Substitutions in a minibinder against XisI

The surface of XisI, a protein from Chloroflexota, that this 78-residue helical minibinder covered was made mostly of strands and loops. It presented a loop tryptophan flanked by acidic residues, a patch of mixed charge on the neighbouring strands, and a cluster of aromatic and aliphatic side chains. All structures and outcomes described here were computed, and none was measured in an experiment.

Target sequence: MDQIKQFQTAIKKVLQEYLGHFSSSKEKPIETILSTDDQHGVYMVLKNGWRGKDRIQNILIFIRLVNEKVWVEEDWTDFDVVGRLIEMGIPQDRIVLAFHHPDMRPLTEFATA

Starting binder sequence: SLEEEIKEIREEMKAIREAREDLDVTMSKLIDEARGVGSEIVDRLKRIQQRTKDAMQELMWPLLLRLRAVEEALEKQQ

Computed backbone of the complex, before any changes:
Amino acid sequence: MDQIKQFQTAIKKVLQEYLGHFSSSKEKPIETILSTDDQHGVYMVLKNGWRGKDRIQNILIFIRLVNEKVWVEEDWTDFDVVGRLIEMGIPQDRIVLAFHHPDMRPLTEFATA
Amino acid sequence: SLEEEIKEIREEMKAIREAREDLDVTMSKLIDEARGVGSEIVDRLKRIQQRTKDAMQELMWPLLLRLRAVEEALEKQQ
Repeated sequence: MDQIKQFQTAIKKVLQEYLGHFSSSKEKPIETILSTDDQHGVYMVLKNGWRGKDRIQNILIFIRLVNEKVWVEEDWTDFDVVGRLIEMGIPQDRIVLAFHHPDMRPLTEFATA
Repeated sequence: SLEEEIKEIREEMKAIREAREDLDVTMSKLIDEARGVGSEIVDRLKRIQQRTKDAMQELMWPLLLRLRAVEEALEKQQ
């Protein structure tokens, strides 16, 4: 059984579903980009472009797969990425809410590290 | 109504995301200007940006939990 591949597949599927909300738009000065790296366990959704003279270049979602746990480093969306990961079969105790300070993580049912 | 509450929570989450985008734009301009002044000021500005971003990110989680709860309540109303 290859649990790491199962987690990798779940992460990519959830992020691809989020990206599906943008697939019908014609090209705009701001793009939403999915970048995945199974070798290093890095999964990112980024905004990239220009709003007038303002450079828009921000992470929307940043997930790492480290030591067989899923680290949610950033999530600026209302898509409920964490809830979708759980629905795809990733146990709650294998998810780290890394955007919480480490002292706050024991107050939840999620992994601390 | 629960539907109105869902809309309000989503708008608040969007507002926080947009504020973070505006923070990044503003801080990038300030940091660029500060490069001509000195590296200590640049480092201080980057730390302020990161601390502010971290605080904004922490605001998102309670809103997401509240959104989930209201969505579940709406589903039970049929």

Each mutant was made from the best design so far, called the reference, and compared with it.

The first mutant had alanine in place of Glu11 and serine in place of Asp24, and predicted binding improved. Both sites lay in the binder's first helix. Position 11 made no lasting contact in either form, but Ser24 hydrogen-bonded to target Asn58, which the aspartate had only grazed. Binder Arg20 also engaged Asn58, leaving target Glu74 and the Ile59 backbone. The serine seemed the likelier cause, though it was not tested alone. Both substitutions were carried forward.

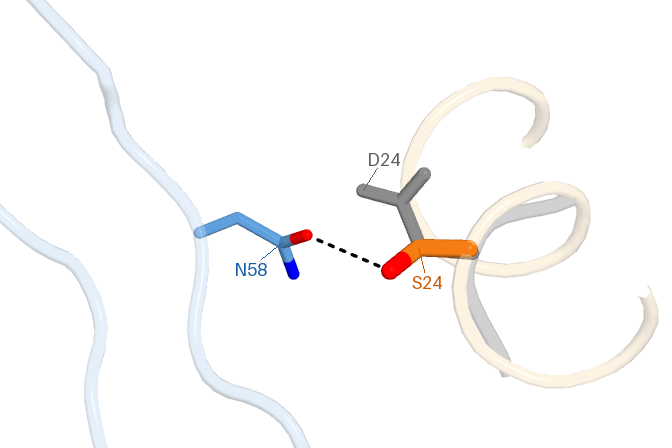
Serine (orange) in place of Asp24 (gray), with target Asn58 in blue. Dashes in these pictures mark polar contacts in a single prediction; the description keeps to bonds found in a majority of the models.

Next came histidine in place of Met13 and tyrosine in place of Arg20. Predicted affinity worsened greatly. His13 hydrogen-bonded to the target backbone at Thr77 and Asp78, and Tyr20 traded the arginine's hydrogen bond with target Asn58 for one with the Ile59 backbone. Between them, however, binder Arg17 lost its hold on target Trp76. The new rings may have made their contacts at the expense of a more valuable one.

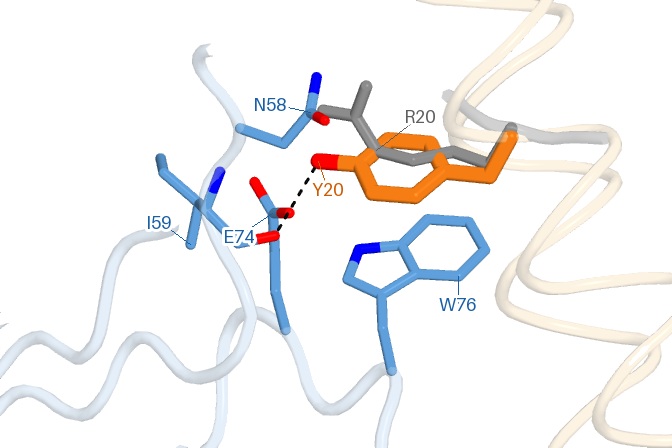
Tyrosine in place of Arg20, with target Asn58, Ile59, Glu74 and Trp76.

With isoleucine in place of Met13 and arginine in place of Lys53, the modelled complex weakened sharply. Ile13 still rested against target Asp78. In the second helix, Arg53 kept the salt bridge to target Glu74 but lost the lysine's contact with Trp76, and binder Leu64 parted from target Asp80. A lysine offers a flexible hydrocarbon stem as well as a charge, so preserving the charge need not preserve the fit.

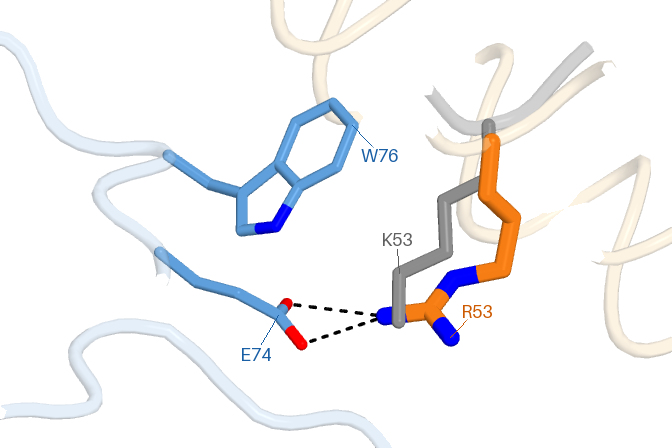
Arginine in place of Lys53, with target Glu74 and Trp76.

When isoleucine was introduced in place of Val25 and arginine in place of Lys53, the computed verdict was poorer binding. Ile25 kept the valine's contact with target Asp54 and also reached Ile56, while Arg53 retained both Glu74 and Trp76 of the target. Binder Arg20 exchanged its hydrogen bond to target Asn58 for its original partners. These contacts did not clearly explain the decline.

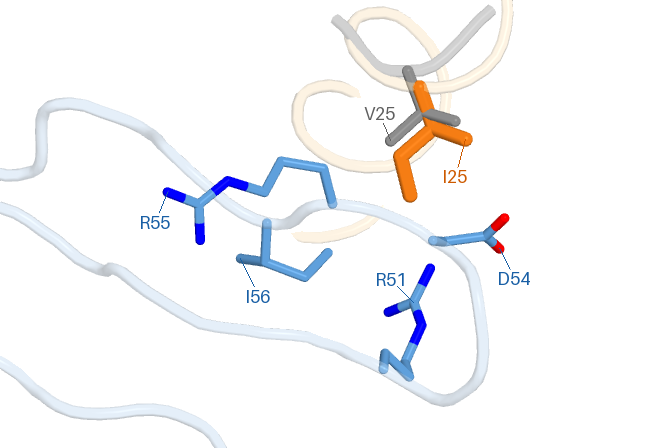
Isoleucine in place of Val25, with target Arg51, Asp54, Arg55 and Ile56.

Incorporating glutamine in place of Arg17 and leucine in place of Glu21 greatly reduced predicted affinity. Gln17 preserved the contacts with target Trp76 but no longer reached Leu60. Leu21 lay against target Asn58 and, being uncharged, could not replace the glutamate's salt bridges to Lys47 and Arg51. Binder Glu18 paired with Arg51 instead, apparently without making up the loss at this basic patch.

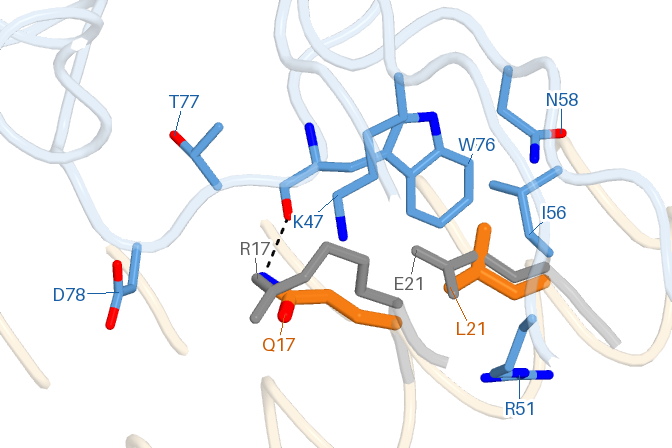
Glutamine in place of Arg17 and leucine in place of Glu21, with target Lys47, Arg51, Asn58 and Trp76.

For serine in place of binder Asp54 and phenylalanine in place of Met60, the prediction was severely impaired binding. Neither residue at position 54 held on to the target. Phe60 touched target Trp76, as methionine had, and extended to Thr77, but binder Gln57 lost its hydrogen bond to Trp76 and its contact with target Glu74. The rigid ring may have fitted less well than a flexible chain.

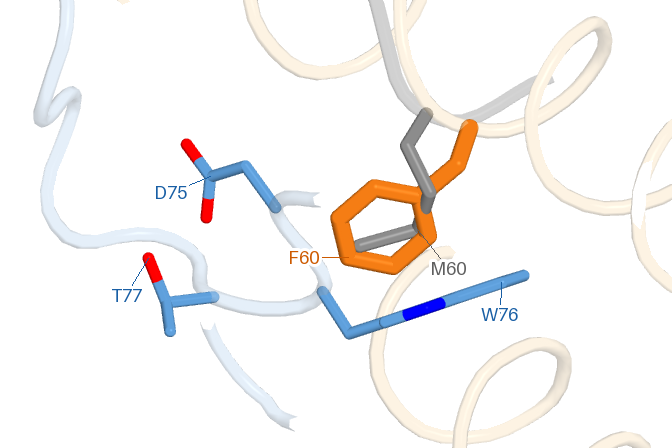
Phenylalanine in place of Met60, with target Asp75, Trp76 and Thr77.

The next mutant carried lysine in place of Glu71. Predicted affinity improved, and this became the reference. Position 71, late in the second helix, had no persistent target contact before or after, so contacts did not explain the gain. One possibility was that reversing the charge suited the target's acidic loop at a distance.

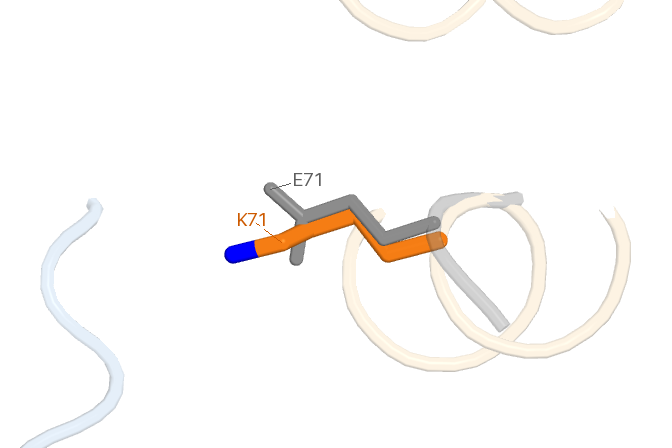
Lysine in place of Glu71, with no target residue near enough to be drawn.

With phenylalanine in place of Met60 and glutamine in place of Leu65, the modelled complex became much weaker. Position 65 engaged the target in neither form. Phe60 again lay across target Trp76 and Thr77, while binder Gln57 lost contact with target Glu74 and binder Arg10 no longer pressed against target Asp78. Suspicion fell on the phenylalanine, although it again had a companion substitution.

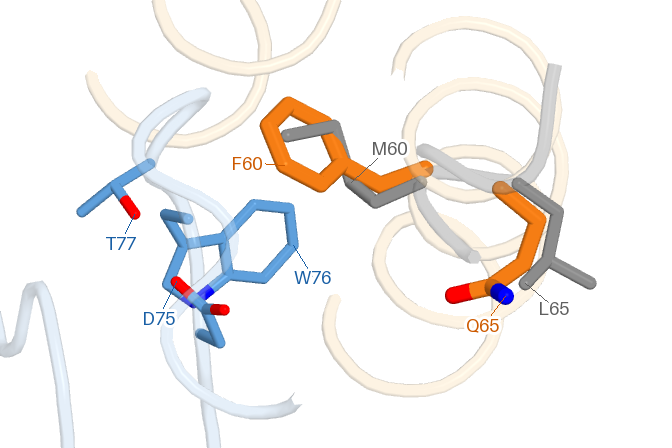
Phenylalanine in place of Met60 and glutamine in place of Leu65, with target Asp75, Trp76 and Thr77.

When leucine was put in place of Arg17 and methionine in place of Glu21, binding was predicted to suffer. Leu17 touched target Leu60 but gave up the arginine's packing and backbone hydrogen bond at Trp76. Met21 met target Ile56 and lost the salt bridges to Lys47 and Arg51. New hydrophobic contacts seemed a poor exchange for well-matched polar ones.

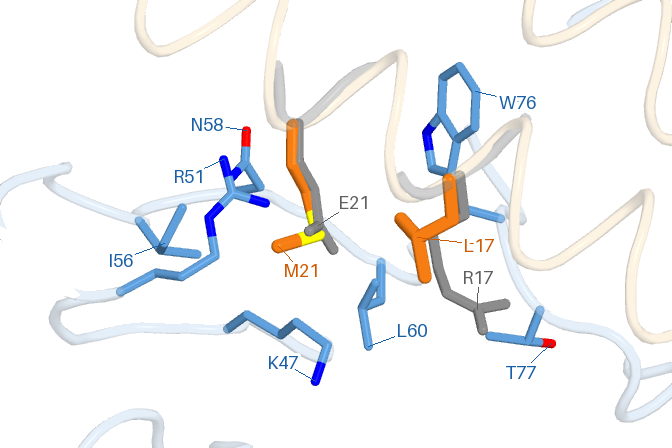
Leucine in place of Arg17 and methionine in place of Glu21, with target Lys47, Arg51, Ile56, Leu60 and Trp76.

Incorporating methionine in place of Arg20 and aspartate in place of Glu21 lowered the expected affinity. Met20 still lay against target Asn58 and Trp76, but without the hydrogen bond to Asn58. Asp21 bonded to that asparagine, touched target Ile56 and kept the salt bridge to Lys47, yet lost Arg51. Aspartate is a carbon shorter than glutamate and may have lacked the reach to serve both basic residues.

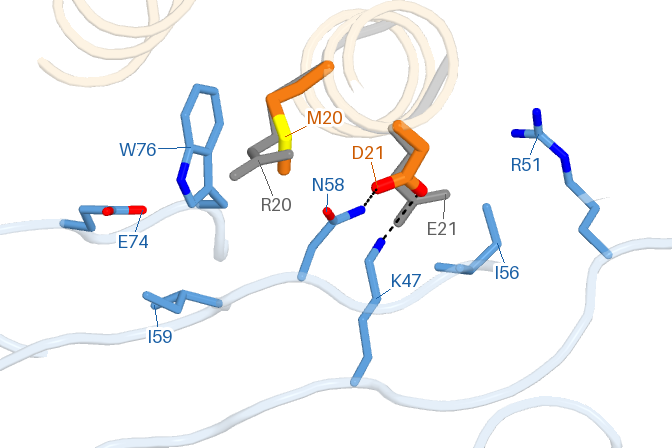
Methionine in place of Arg20 and aspartate in place of Glu21, with target Lys47, Arg51, Asn58 and Trp76.

For tyrosine in place of Arg17 and aspartate in place of Arg68, the computed result was much poorer binding. Tyr17 lay among target Lys47, Leu60 and Trp76 but made no hydrogen bond to the Trp76 backbone. Binder Arg68 had formed a salt bridge with target Asp80, and Asp68 set a negative charge beside it instead. Turning attraction into repulsion was a plausible cost, though it could not be separated from the change at position 17.

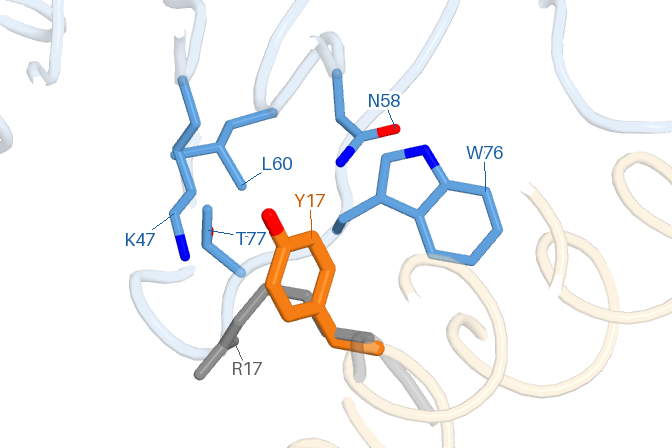
Tyrosine in place of Arg17, with target Lys47, Leu60 and Trp76.

Another mutant had phenylalanine in place of Leu64 and valine in place of Arg68. Predicted affinity fell steeply. Leu64 had touched target Asp78 and Asp80, whereas Phe64 touched only Asp80, and Val68 merely brushed that residue where arginine had paired with it. Binder Trp61 also lost contact with target Val82. Neither new side chain could complement the charge of this acidic stretch.

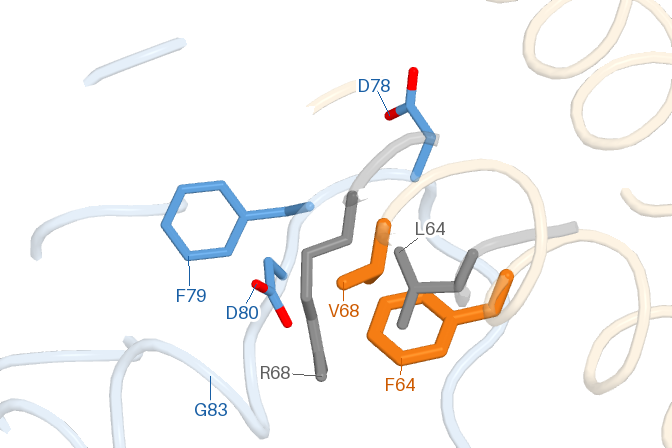
Phenylalanine in place of Leu64 and valine in place of Arg68, with target Asp78, Phe79, Asp80 and Gly83.

With glutamine in place of binder Asp54, the modelled complex stayed about as strong as before, and the reference was retained. The aspartate had no stable partner, while Gln54 hydrogen-bonded to the backbone of target Phe99; binder Gln57 meanwhile lost contact with target Glu74. An added hydrogen bond often gains little, because both partners must give up bonds to water.

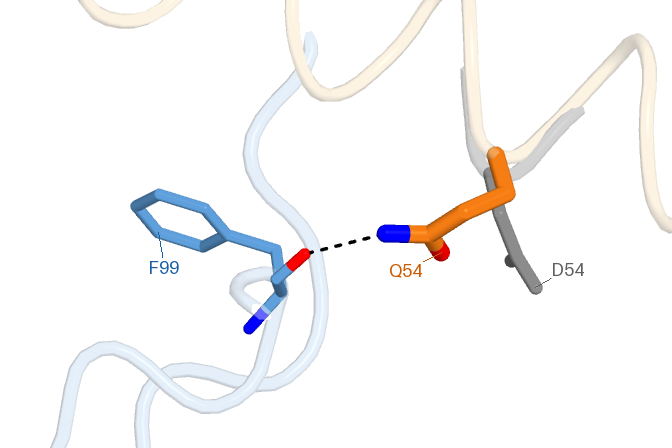
Glutamine in place of binder Asp54, with target Phe99.

When leucine was introduced in place of Arg17 and glutamine in place of Met60, the verdict was a large loss of predicted binding. Leu17 touched target Leu60 and Trp76 but could not supply the backbone hydrogen bond. Gln60 still met Trp76, now with a polar amide in a formerly hydrophobic position, and binder Gln57 shifted its backbone hydrogen bond from target Asp75 to Glu73. Simply touching the tryptophan did not appear to be enough.

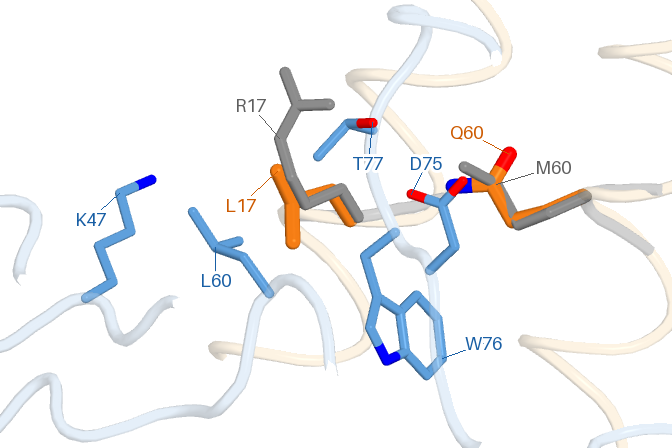
Leucine in place of Arg17 and glutamine in place of Met60, with target Leu60, Asp75 and Trp76.

Incorporating asparagine in place of Glu21 and leucine in place of Met56 reduced computed affinity. Leu56 kept the methionine's contact with target Trp76. Asn21 hydrogen-bonded to target Asn58 but lost the salt bridges to Lys47 and Arg51. Every replacement of Glu21 had thus broken its pairing with Arg51 and accompanied a decline, which suggested a need for glutamate, although none was made alone.

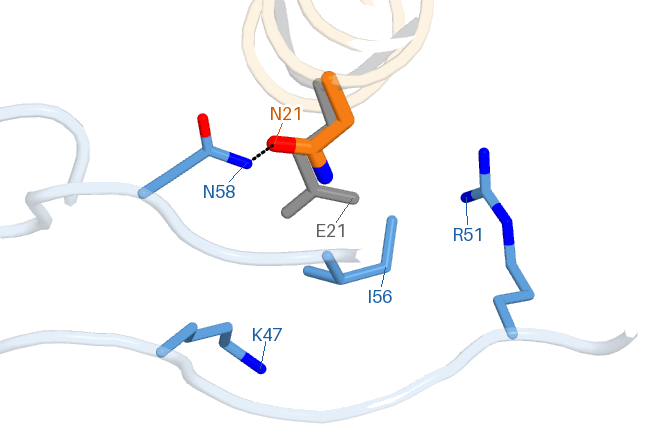
Asparagine in place of Glu21, with target Lys47, Arg51, Ile56 and Asn58.

For phenylalanine in place of Met60 on its own, the prediction was far weaker binding. The ring once more added target Thr77 to its contact with Trp76, while binder Gln57 lost its hydrogen bond to Trp76 and its contact with target Glu74. This isolated the substitution as sufficient for a large loss, perhaps because its bulk disturbed the fit around the tryptophan.

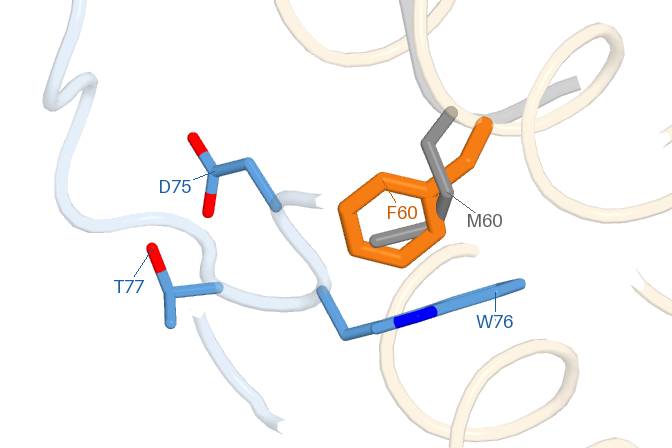
Phenylalanine in place of Met60, with target Asp75, Trp76 and Thr77.

Then came isoleucine in place of Arg10 and lysine in place of Leu64. Predicted affinity improved, and both entered the reference. Ile10 stayed against target Asp78 but gave up the salt bridge. Lys64 left the leucine's contacts with target Asp78 and Asp80, formed a salt bridge with Asp75 and hydrogen-bonded to the backbone of Thr77 and Phe79. An ammonium group suits a site lined by a carboxylate and backbone carbonyls, so the lysine was the more probable source of the gain, though no mutant separated the pair.

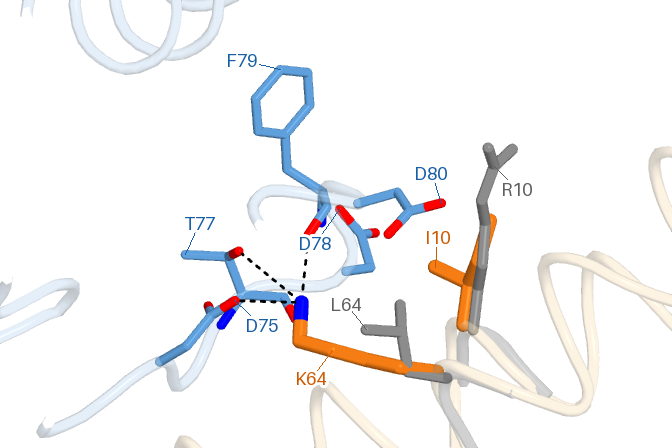
Isoleucine in place of Arg10 and lysine in place of Leu64, with target Asp75, Thr77, Asp78 and Phe79.

With histidine in place of Glu58 and serine in place of Met60, the modelled complex weakened greatly. Glu58 had only skimmed target Phe99, His100 and His101, and His58 skimmed His100 alone. Ser60 lost the methionine's contact with target Trp76, and binder Gln57 lost its hydrogen bond to that residue. Binder Ile16 gained contact with Trp76, and binder Arg20 returned to target Ile59 and Glu74, apparently without compensating. Serine was probably too small and polar for the space methionine had filled.

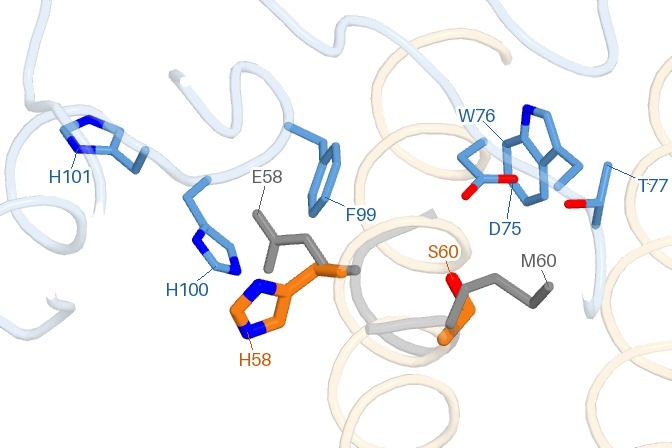
Histidine in place of Glu58 and serine in place of Met60, with target Asp75, Trp76, Phe99 and His100.

The best design therefore carried Ile10, Ala11, Ser24, Lys64 and Lys71. It was predicted to bind far better than the starting design, and its interface was modelled with confidence.

Final binder sequence: SLEEEIKEIIAEMKAIREAREDLSVTMSKLIDEARGVGSEIVDRLKRIQQRTKDAMQELMWPLKLRLRAVKEALEKQQ

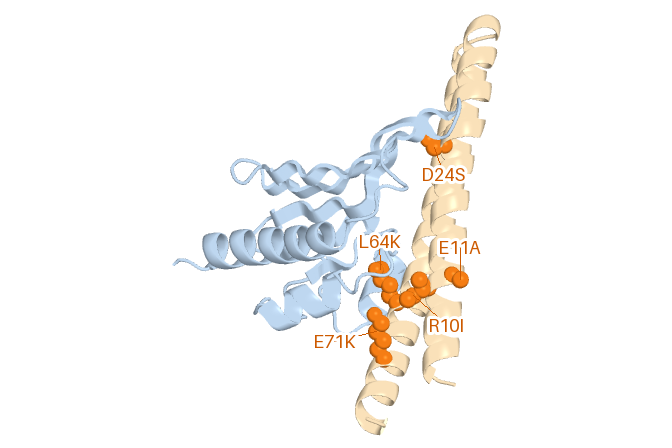
The whole final complex, with the target pale blue, the binder pale orange and the side chains that differ from the start as orange spheres.

The predictions favored a binder that surrounded target Trp76 with long, flexible side chains: Arg17 and Arg20 from the first helix, and Lys53, Met56, Gln57 and Met60 from the second, with Arg17 and Gln57 adding hydrogen bonds. The evidence was firmest for methionine at position 60. Binder Trp61 covered the target's cluster of Val82, Leu97, Phe99, His100 and Phe110, but was never varied.

Around that core, they favored complementary polar groups: glutamate at binder position 21 for target Lys47 and Arg51, serine at 24 for Asn58, lysine at 64 for Asp75 and the loop backbone, and arginine at 68 for Asp80. Lysine at 71 helped without a direct contact. They disfavored phenylalanine at position 60 and, on the weaker evidence of paired substitutions, small or polar residues there, replacements of Met13, Arg17, Arg20 or Lys53, a shorter or neutral side chain at 21, and loss of the positive charge at 68.